# Minibinder contacts with an actinomycete SMI1/KNR4 family protein

A tryptophan stands out in the site considered here on an SMI1/KNR4 family protein from Actinomycetes. It sits on a helix, among loops rich in aspartate and glycine, and faces a 78-residue helical minibinder. Every structure and binding outcome here comes from computation rather than experiment.

Target sequence: MSVPVTVPEWREFLTGPGTEWPGTRPAGEDAVRAAEQRLGVPLPPSYRNFLLVSDGWAEMPTNAGTLRTVDEIGWYPEADPEMWTAWFGPDMDSPELESELRRCVLISTDSYQGDVWVLSADHIGADGEWRAYEWWAGDGGDLLPHDSFGALLLSARDKWLAEAEA

Starting binder sequence: MSEREAKLLFFYALQEAARLAREAGKGKITFQELIGGISEEEMREIFLEVVEENPDIVVTPQTEREFFEIFRKAKERR

Folding the sequences together gives this model.
């Protein structure tokens, strides 16, 4: 399956197999630009175009929690300071993860144990895509990389479809 | 909703547990060390303290049940 990037590709993705929940109302272009101004960076293409089709995703068919609306995203320490401090407060010892995640935009809420999806502004490819991470914080803090938001969400749908068949 | 409150209390409880470990002379601590080293009885004491310290957070019996489900799942995953 090809990784969704464009608005038409995202519309097809959300109407295809495994869509128990086909997303929500699209964000407007003005709302996306406001978020980019707030963050100080342009959003990567696959994620930006996803927001133009679906402004978040309240009940994803995965265990990653929900995807935030464009108004709710932010740099991780600012977007959820309580979660950030639980993992990276002054009494915690995870400096490499802290350094990496401090430069990530938090695009999901969390699962039960703080598992999140983030987009890393420090790892931008030639196509303008940011590395996307699944972070399973409860499993010892390993970051699971994907080349883009589109790759991450496609991978998550494939995992969900595989689990539903088992 | 109780799930949101339970998660928030859990994050505060982790912060408090890590602080107590630091005060006890254990130095900075990883999440795996923290969650593996704290018993449910100890976490209950911390839960009660965190609830007391945060009176604006609505706590019901469902909130408490969800808090401890989060804690037990975190212990199982490590």
């Amino acid at each position: 399956m090809s990784v969704p990037v464009t608005v038409p590709e995202w519309r097809e993705f959300l109407t295809g197999p495994g869509t128990e929940w086909p997303g929500t109302r699209p964000a407007g272009e003005d709302a996306v630009r406001a978020a980019e101004q707030r963050l100080g960076v342009p959003l990567p293409p696959s994620y930006r175009n996803f927001l133009l089709v679906s402004d978040g995703w309240a009940e994803m068919p995965t265990n990653a929690g929900t995807l935030r609306t464009v108004d709710e995203i932010g740099w991780y320490p600012e977007a959820d300071p309580e979660m950030w401090t639980a993992w990276f407060g002054p009494d915690m010892d995870s400096p490499e993860l802290e350094s990496e995640l401090r430069r990530c935009v938090l695009i999901s809420t969390d699962s039960y144990q703080g598992d999140v999806w983030v987009l890393s502004a420090d790892h931008i490819g030639a196509d303008g895509e940011w590395r996307a991470y699944e972070w399973w914080a409860g499993d010892g803090g390993d970051l699971l990389p994907h080349d883009s938001f589109g790759a991450l969400l496609l991978s998550a749908r494939d995992k969900w479809l595989a689990e539903a068949e088992a | 909703m109780s799930e949101r409150e339970a998660k928030l209390l859990f994050f505060y409880a982790l912060q408090e547990a890590a602080r107590l470990a630091r005060e006890a002379g254990k130095g900075k601590i990883t999440f795996q060390e923290l969650i593996g080293g704290i018993s449910e009885e100890e976490m209950r004491e911390i839960f009660l303290e965190v609830v007391e310290e945060n009176p604006d957070i609505v706590v019901t019996p469902q909130t408490e049940r969800e808090f401890f489900e989060i804690f037990r799942k975190a212990k199982e995953r490590r």

That tryptophan is the target's W87. Mutations are always in the binder, and residues numbered 80 or above always belong to the target. Each variant is built on and compared with the working design, the best binder up to that point.

## The binder's periphery and first loop

The first variant changes T to S at position 30, in the loop before helix 2, and K to R at position 73, in helix 4. T30 grazes the target's M92 and D93, while K73 grazes Y112 and Q113. In the computational screen, the pair is predicted to weaken binding. No reliable pose emerges, and such light contacts do not explain why two conservative mutations fare this way.

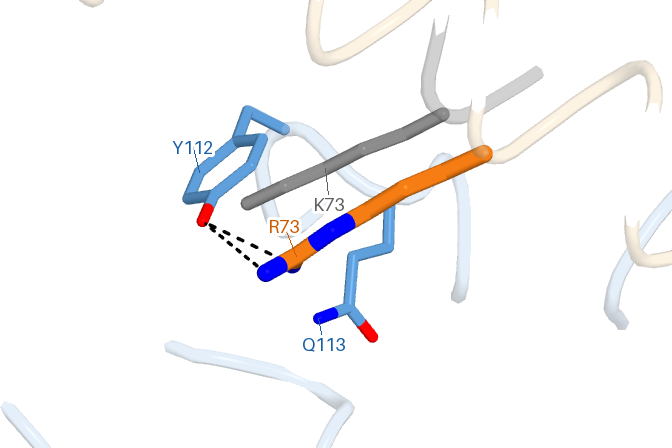
K to R at position 73 near the target's Y112 and Q113, with the old side chain in gray, the new one in orange and target residues in blue. Dashes in these pictures mark polar contacts in a single prediction; the discussion ignores those that don't recur across predictions.

Next come L to F at position 14, in helix 1, and I to F at position 29, in the first loop. L14 rests on the target's A86 and W87, and the backbone of I29 hydrogen-bonds to that of D91 and D93. If both were made, binding would probably be severely compromised. The model cannot place this variant with confidence. Either ring might crowd its neighbors or displace the backbone pairing.

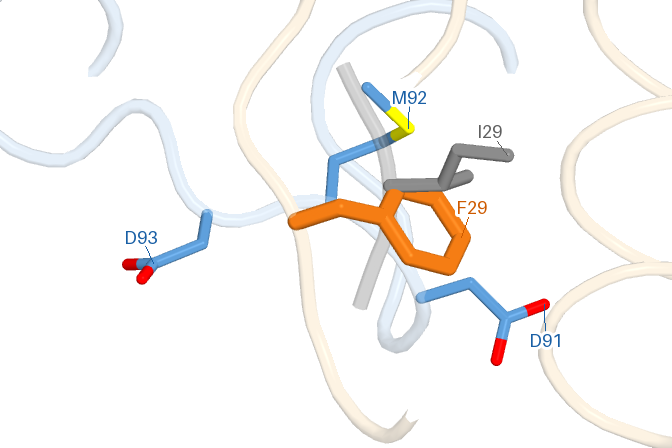
I to F at position 29, with the target's D91, M92 and D93.

Another variant takes R to L at position 22, in helix 1, and K to A at position 28, in the loop. R22 forms a salt bridge with the target's D91 and a hydrogen bond to the P90 backbone, while K28 lies along D91, M92 and D93. Versus the working design, this is probably a much weaker binder. Its pose is uncertain, but removing two positive charges beside an acidic loop is a plausible cause.

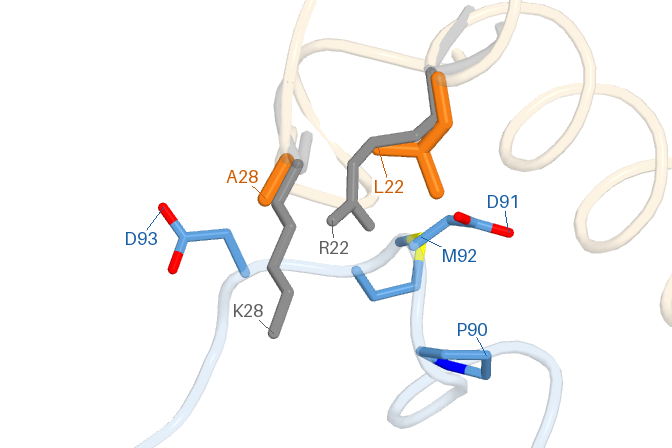
K to A at position 28 and R to L at position 22, laid onto the earlier pose, with the target's P90 through D93.

## Helix 2 and the binder's tail

L to F at position 14 returns, with L to Q at position 34, in helix 2, and R to F at position 77, in the tail. L14 contacts the target's A86 and W87, and L34 contacts M92. R77 hydrogen-bonds to Q113 and forms salt bridges with D115 and D139. The combination is probably a worse binder, and it has no dependable pose. Phenylalanine cannot replace those salt bridges and glutamine is a polar partner for methionine, though any of the three mutations could be responsible.

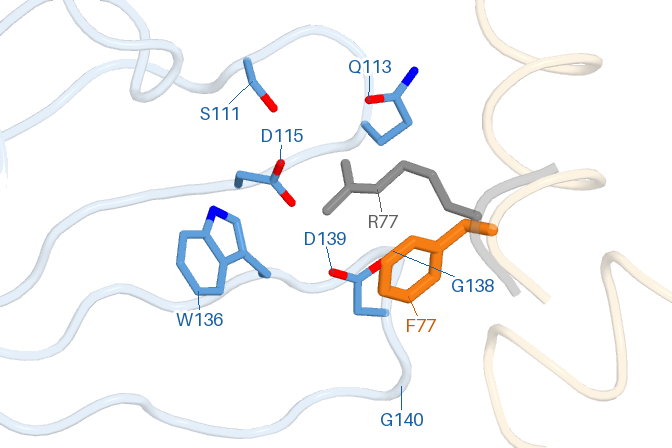
R to F at position 77, laid onto the earlier pose, with target residues including Q113, D115 and D139.

The following variant has I to P at position 29 and F to N at position 31, in helix 2. I29 pairs with the target's backbone at D91 and D93, and F31 leans on W87 and G138. Introducing both is expected to lower binding. The placement is unresolved. Proline has no backbone NH to donate and asparagine gives up the aromatic surface, so either may contribute.

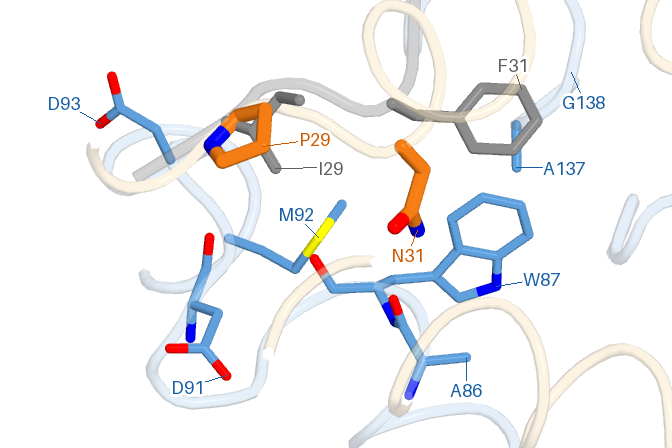
F to N at position 31 and I to P at position 29, laid onto the earlier pose, with target residues including W87, D91, D93 and G138.

In helix 1, L goes to I at position 8 and R to Y at position 19, together with R to N at position 77. L8 contacts the target's E82, R19 brushes D91, and R77 bridges D115 and D139. The screen predicts much weaker binding and finds no convincing pose. Losing two arginines may be costly against so acidic a surface, and isoleucine is also less favorable in a helix than leucine.

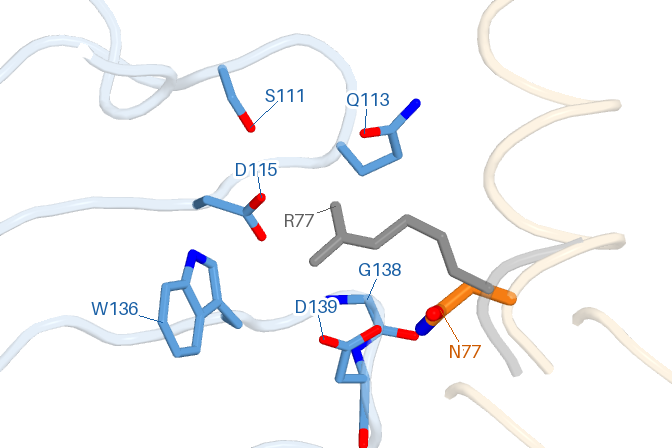
R to N at position 77, laid onto the earlier pose, with target residues including Q113, D115 and D139.

## The middle of helix 1

This variant makes F to A at position 11, in helix 1, and I to L at position 70, in helix 4. F11 spans the target's E82, M83, A86 and G114, while I70 contacts Y112. With both in place, binding would probably improve, and this becomes the working design.

A11 sits against the target's A86 and W87, and L70 reaches W136. The binder's R4 gains salt bridges with D80 and E82, and L8 meets M83, while Y12, L14 and Q15 lose contacts with E82, W87 and T85, respectively. The small alanine may let helix 1 settle into a better position, although its effect cannot be separated from that of L70.

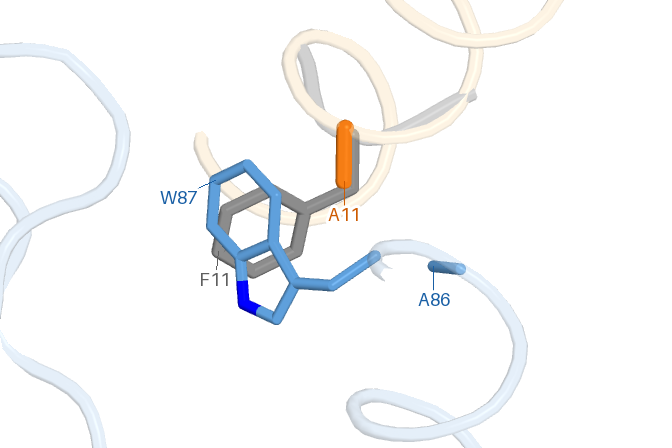
F to A at position 11, with the old binder laid onto the new pose, beside the target's A86 and W87.

Arginine then enters three places: A to R at position 11, K to R at position 28 and F to R at position 31. A11 faces the target's A86 and W87, K28 touches D93, and F31 now contacts W87, M92, L97, A137 and G140. Against the working design, this is probably a far weaker binder, and its pose is indeterminate. Positions 11 and 31 face mostly nonpolar surface, where burying a charge is likely to be costly.

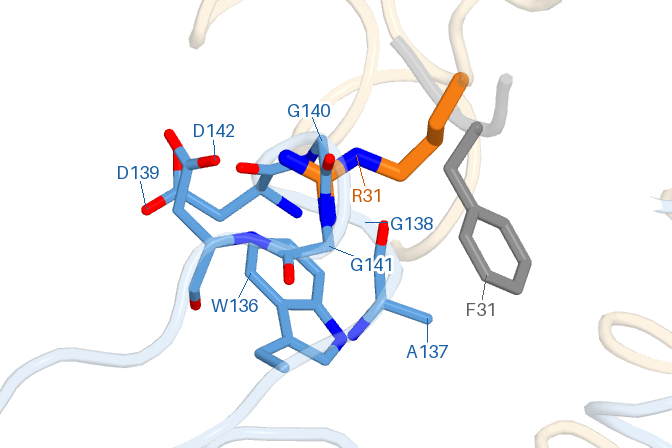
F to R at position 31, laid onto the earlier pose, with the target's W136 through D142.

A to Y at position 11 comes with L to Y at position 14 and K to H at position 28. A11 lies on the target's A86 and W87, L14 only skims W87 and M92, and K28 meets D93. The likely result is a much worse binder. No trustworthy pose is found. Two tyrosines a helical turn apart may not fit against the target's helix, and histidine carries little of lysine's charge.

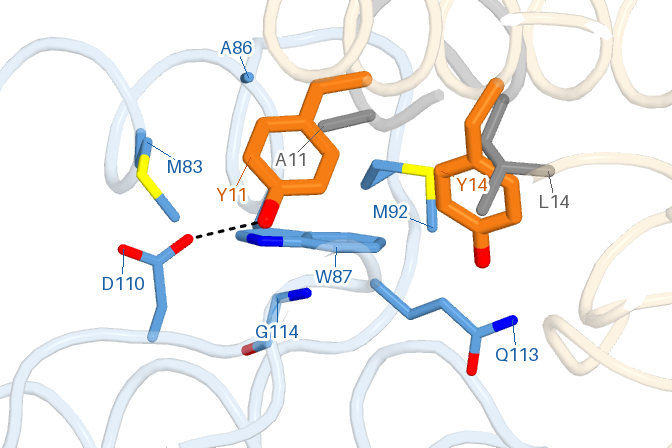
A to Y at position 11 and L to Y at position 14, with target residues including M83, A86, W87 and M92.

## Along the target's acidic loops

R to Q at position 19 is paired with R to F at position 22. Both arginines meet the target's D91, R22 through a salt bridge. Introducing the pair is expected to reduce binding. Q19 still touches D91, but F22 has no lasting target contact. The binder's K73 gains a hydrogen bond to the Q113 backbone, which apparently does not make up for the lost charge pairing.

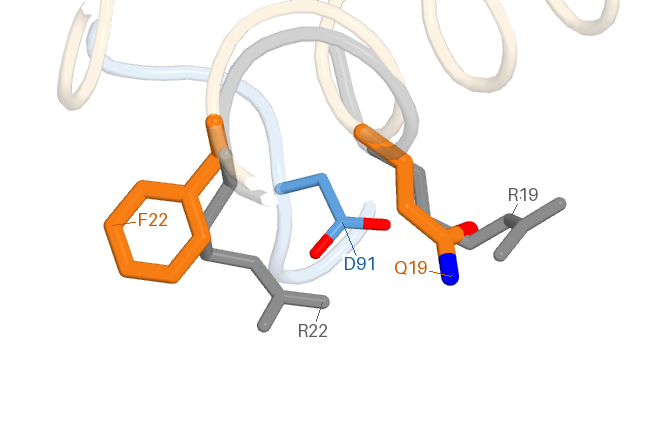
R to F at position 22 and R to Q at position 19, with the target's D91.

The next mutations are Q to L at position 15, in helix 1, and F to W at position 31. Q15 touches the target's G89, and F31 sits among W87, M92, L97, A137 and G140. In the screen, the pair is predicted to weaken binding sharply.

The pose shifts, with L15 on the target's A86 and W87 and W31 on D139 and G140. The binder's K7 gains contacts with D115 and W136, and F10 with G138, but E3 leaves Y112 and R4 loses its salt bridges with D80 and E82. The larger ring or the new leucine may pull the binder out of register.

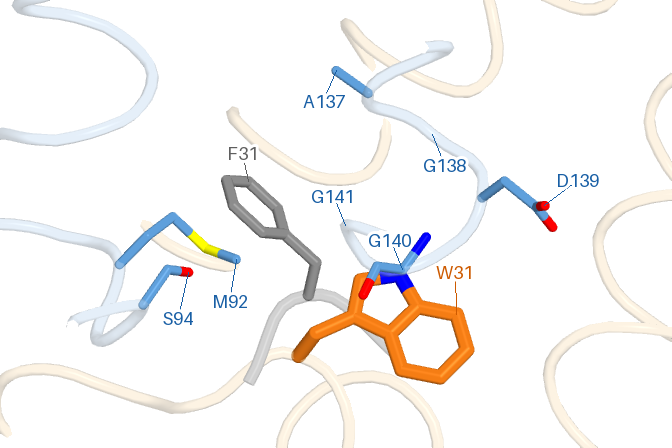
F to W at position 31, with target residues including M92, D139 and G140.

## The ends of the helix 1 contact

Here K goes to L at position 7 and A to R at position 18. K7 lies against the target's M83 and forms a salt bridge with D110, while A18 touches D91. Making both would probably improve binding greatly, and the variant becomes the working design.

L7 nestles among the target's M83, W87, D110 and G114, and R18 lightly touches D91, M92 and D93. The binder's F31 trades W87, M92 and L97 for D139, and L70 gains Q113. Leucine plausibly fills a largely nonpolar recess well enough to outweigh the lost salt bridge, while R18 may add attraction to the acidic loop. Neither is tested alone.

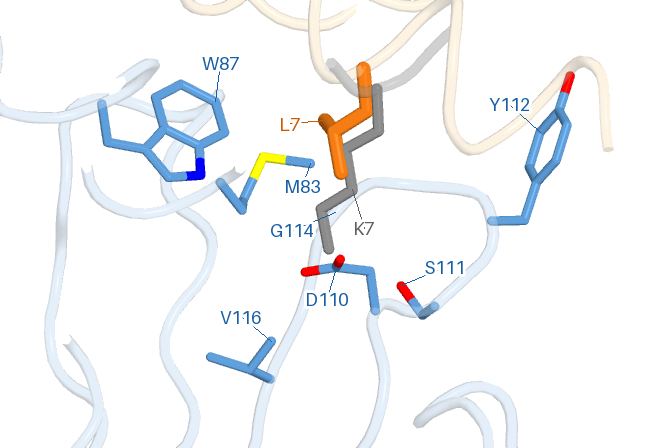
K to L at position 7, with target residues including M83, W87, D110 and G114.

## The outer edges of the interface

One variant combines M to S at position 1, Q to R at position 32, in helix 2, and V to A at position 59, in a loop. None of the old residues keeps a steady hold on the target. Compared with the working design, it is probably an equally good binder, and it is not carried forward.

R32 forms salt bridges with the target's D139 and D142, while S1 and A59 make no lasting contact. The binder's L14 gains W87 as L7 loses it, and R18 engages M92. The new salt bridges may be too exposed to add much, or other changes may offset them.

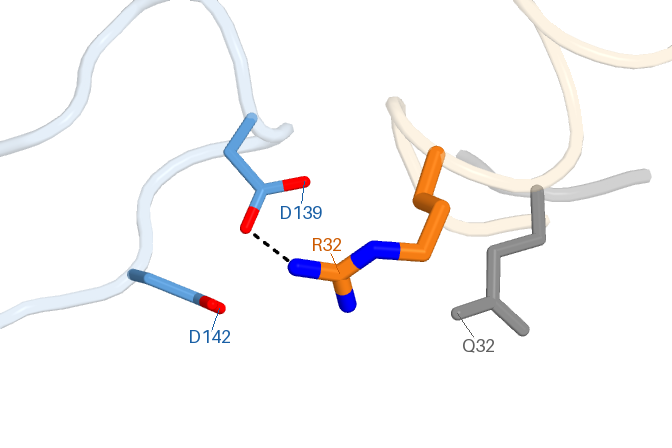
Q to R at position 32, with the target's D139 and D142.

Q to R at position 32 recurs with K to R at position 73 and E to K at position 76, in the tail. K73 rests on the target's Q113, whereas Q32 and E76 have no regular partner. This is probably a better binder, and it takes over as the working design.

R73 covers both Y112 and Q113 of the target, R32 only grazes D139, G140 and D142, and K76 stays free. The binder's R18 also settles on M92. Broader contact at position 73 or added positive charge could explain the gain. Since R73 also appears in the first variant, which is predicted to be weaker, any benefit may depend on context.

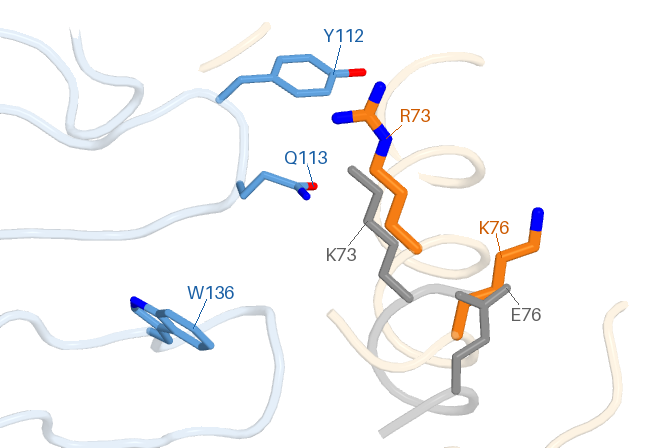
K to R at position 73 and E to K at position 76, with the target's Y112, Q113 and W136.

K to V at position 28 accompanies A to Q at position 74, in helix 4, and R to W at position 78, in the tail. K28 brushes the target's D93 and E96, and A74 brushes G138 and D139. R78 forms salt bridges with D115 and D139 and lies on W136. Introducing all three is expected to lower binding.

V28 skims the target's D93, Q74 hydrogen-bonds to the Q113 backbone, and W78 hydrogen-bonds to D139. The binder's R77 picks up Q113 and a salt bridge with D115, and F31 regains M92. These gains seem insufficient, perhaps because two positive charges are gone.

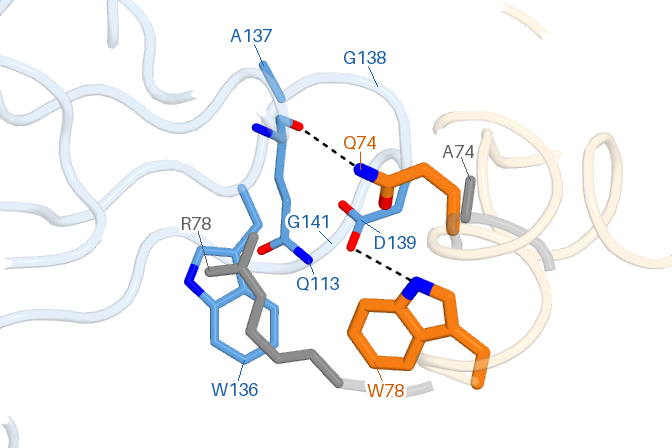
R to W at position 78 and A to Q at position 74, with the old binder laid onto the new pose, near target residues including Q113, W136 and D139.

M to S at position 1 is also tried with T to S at position 30. Neither old residue consistently contacts the target in the working design. The screen predicts essentially unchanged binding, and the working design stays. Neither serine finds a steady partner, consistent with positions outside the interface.

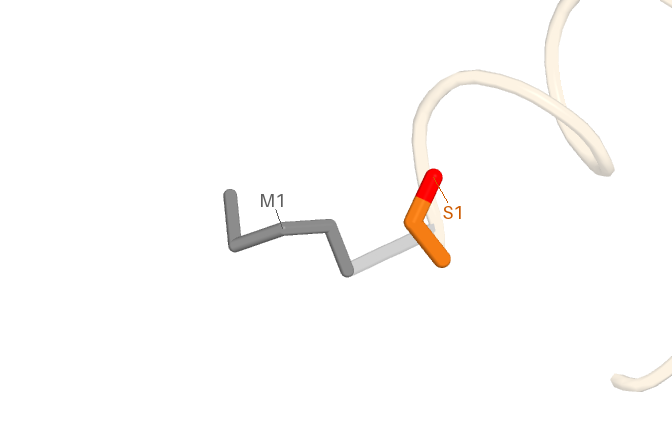
M to S at position 1, with no target residue close enough to draw.

## What the target wants from a binder

The best design overall carries L7, A11, R18, R32, L70, R73 and K76. It is predicted to bind far better than the start, and its modelled interface is confident.

Final binder sequence: MSEREALLLFAYALQEARRLAREAGKGKITFRELIGGISEEEMREIFLEVVEENPDIVVTPQTEREFFELFRRAKKRR

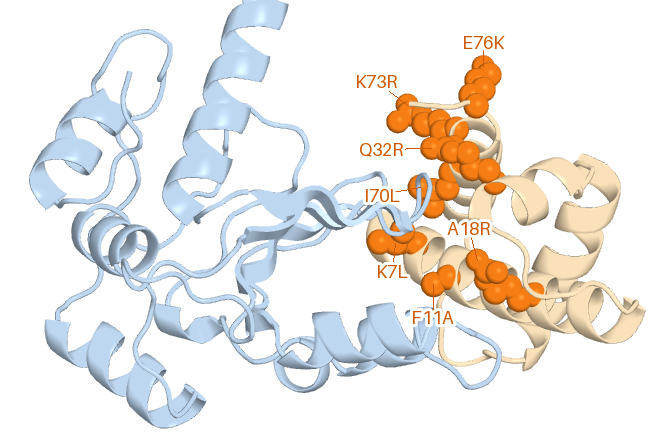
The final complex, with the target in pale blue, the binder in pale orange and side chains that differ from the start as orange spheres.

The predictions favor a compact nonpolar center on the binder's helix 1: leucine at position 7 against the target's M83 and W87, L8 on M83, and alanine at position 11 against A86 and W87. Nearby, the binder's Q15 hydrogen-bonds to the backbone of T85 and A86, while F10 and F31 lie on the glycine-rich loop around G138. On helix 4, L70 and R73 cover the target's Q113, and R73 and E69 engage Y112.

Around that center, the predictions favor positive side chains. The binder's R4 pairs with the target's D80, E82 and D110, R22 with D91, and R78 with D115 and D139, while R18 and R19 line the same loop as D91.

They disfavor variants with bulky or charged residues at position 11, aromatics at position 14, replacements for I29 or F31, or the loss of arginine at positions 22, 77 or 78. Because mutations always come in groups, these preferences are inferences about individual positions. An extra salt bridge does not guarantee a predicted gain, and giving one up can accompany a large one.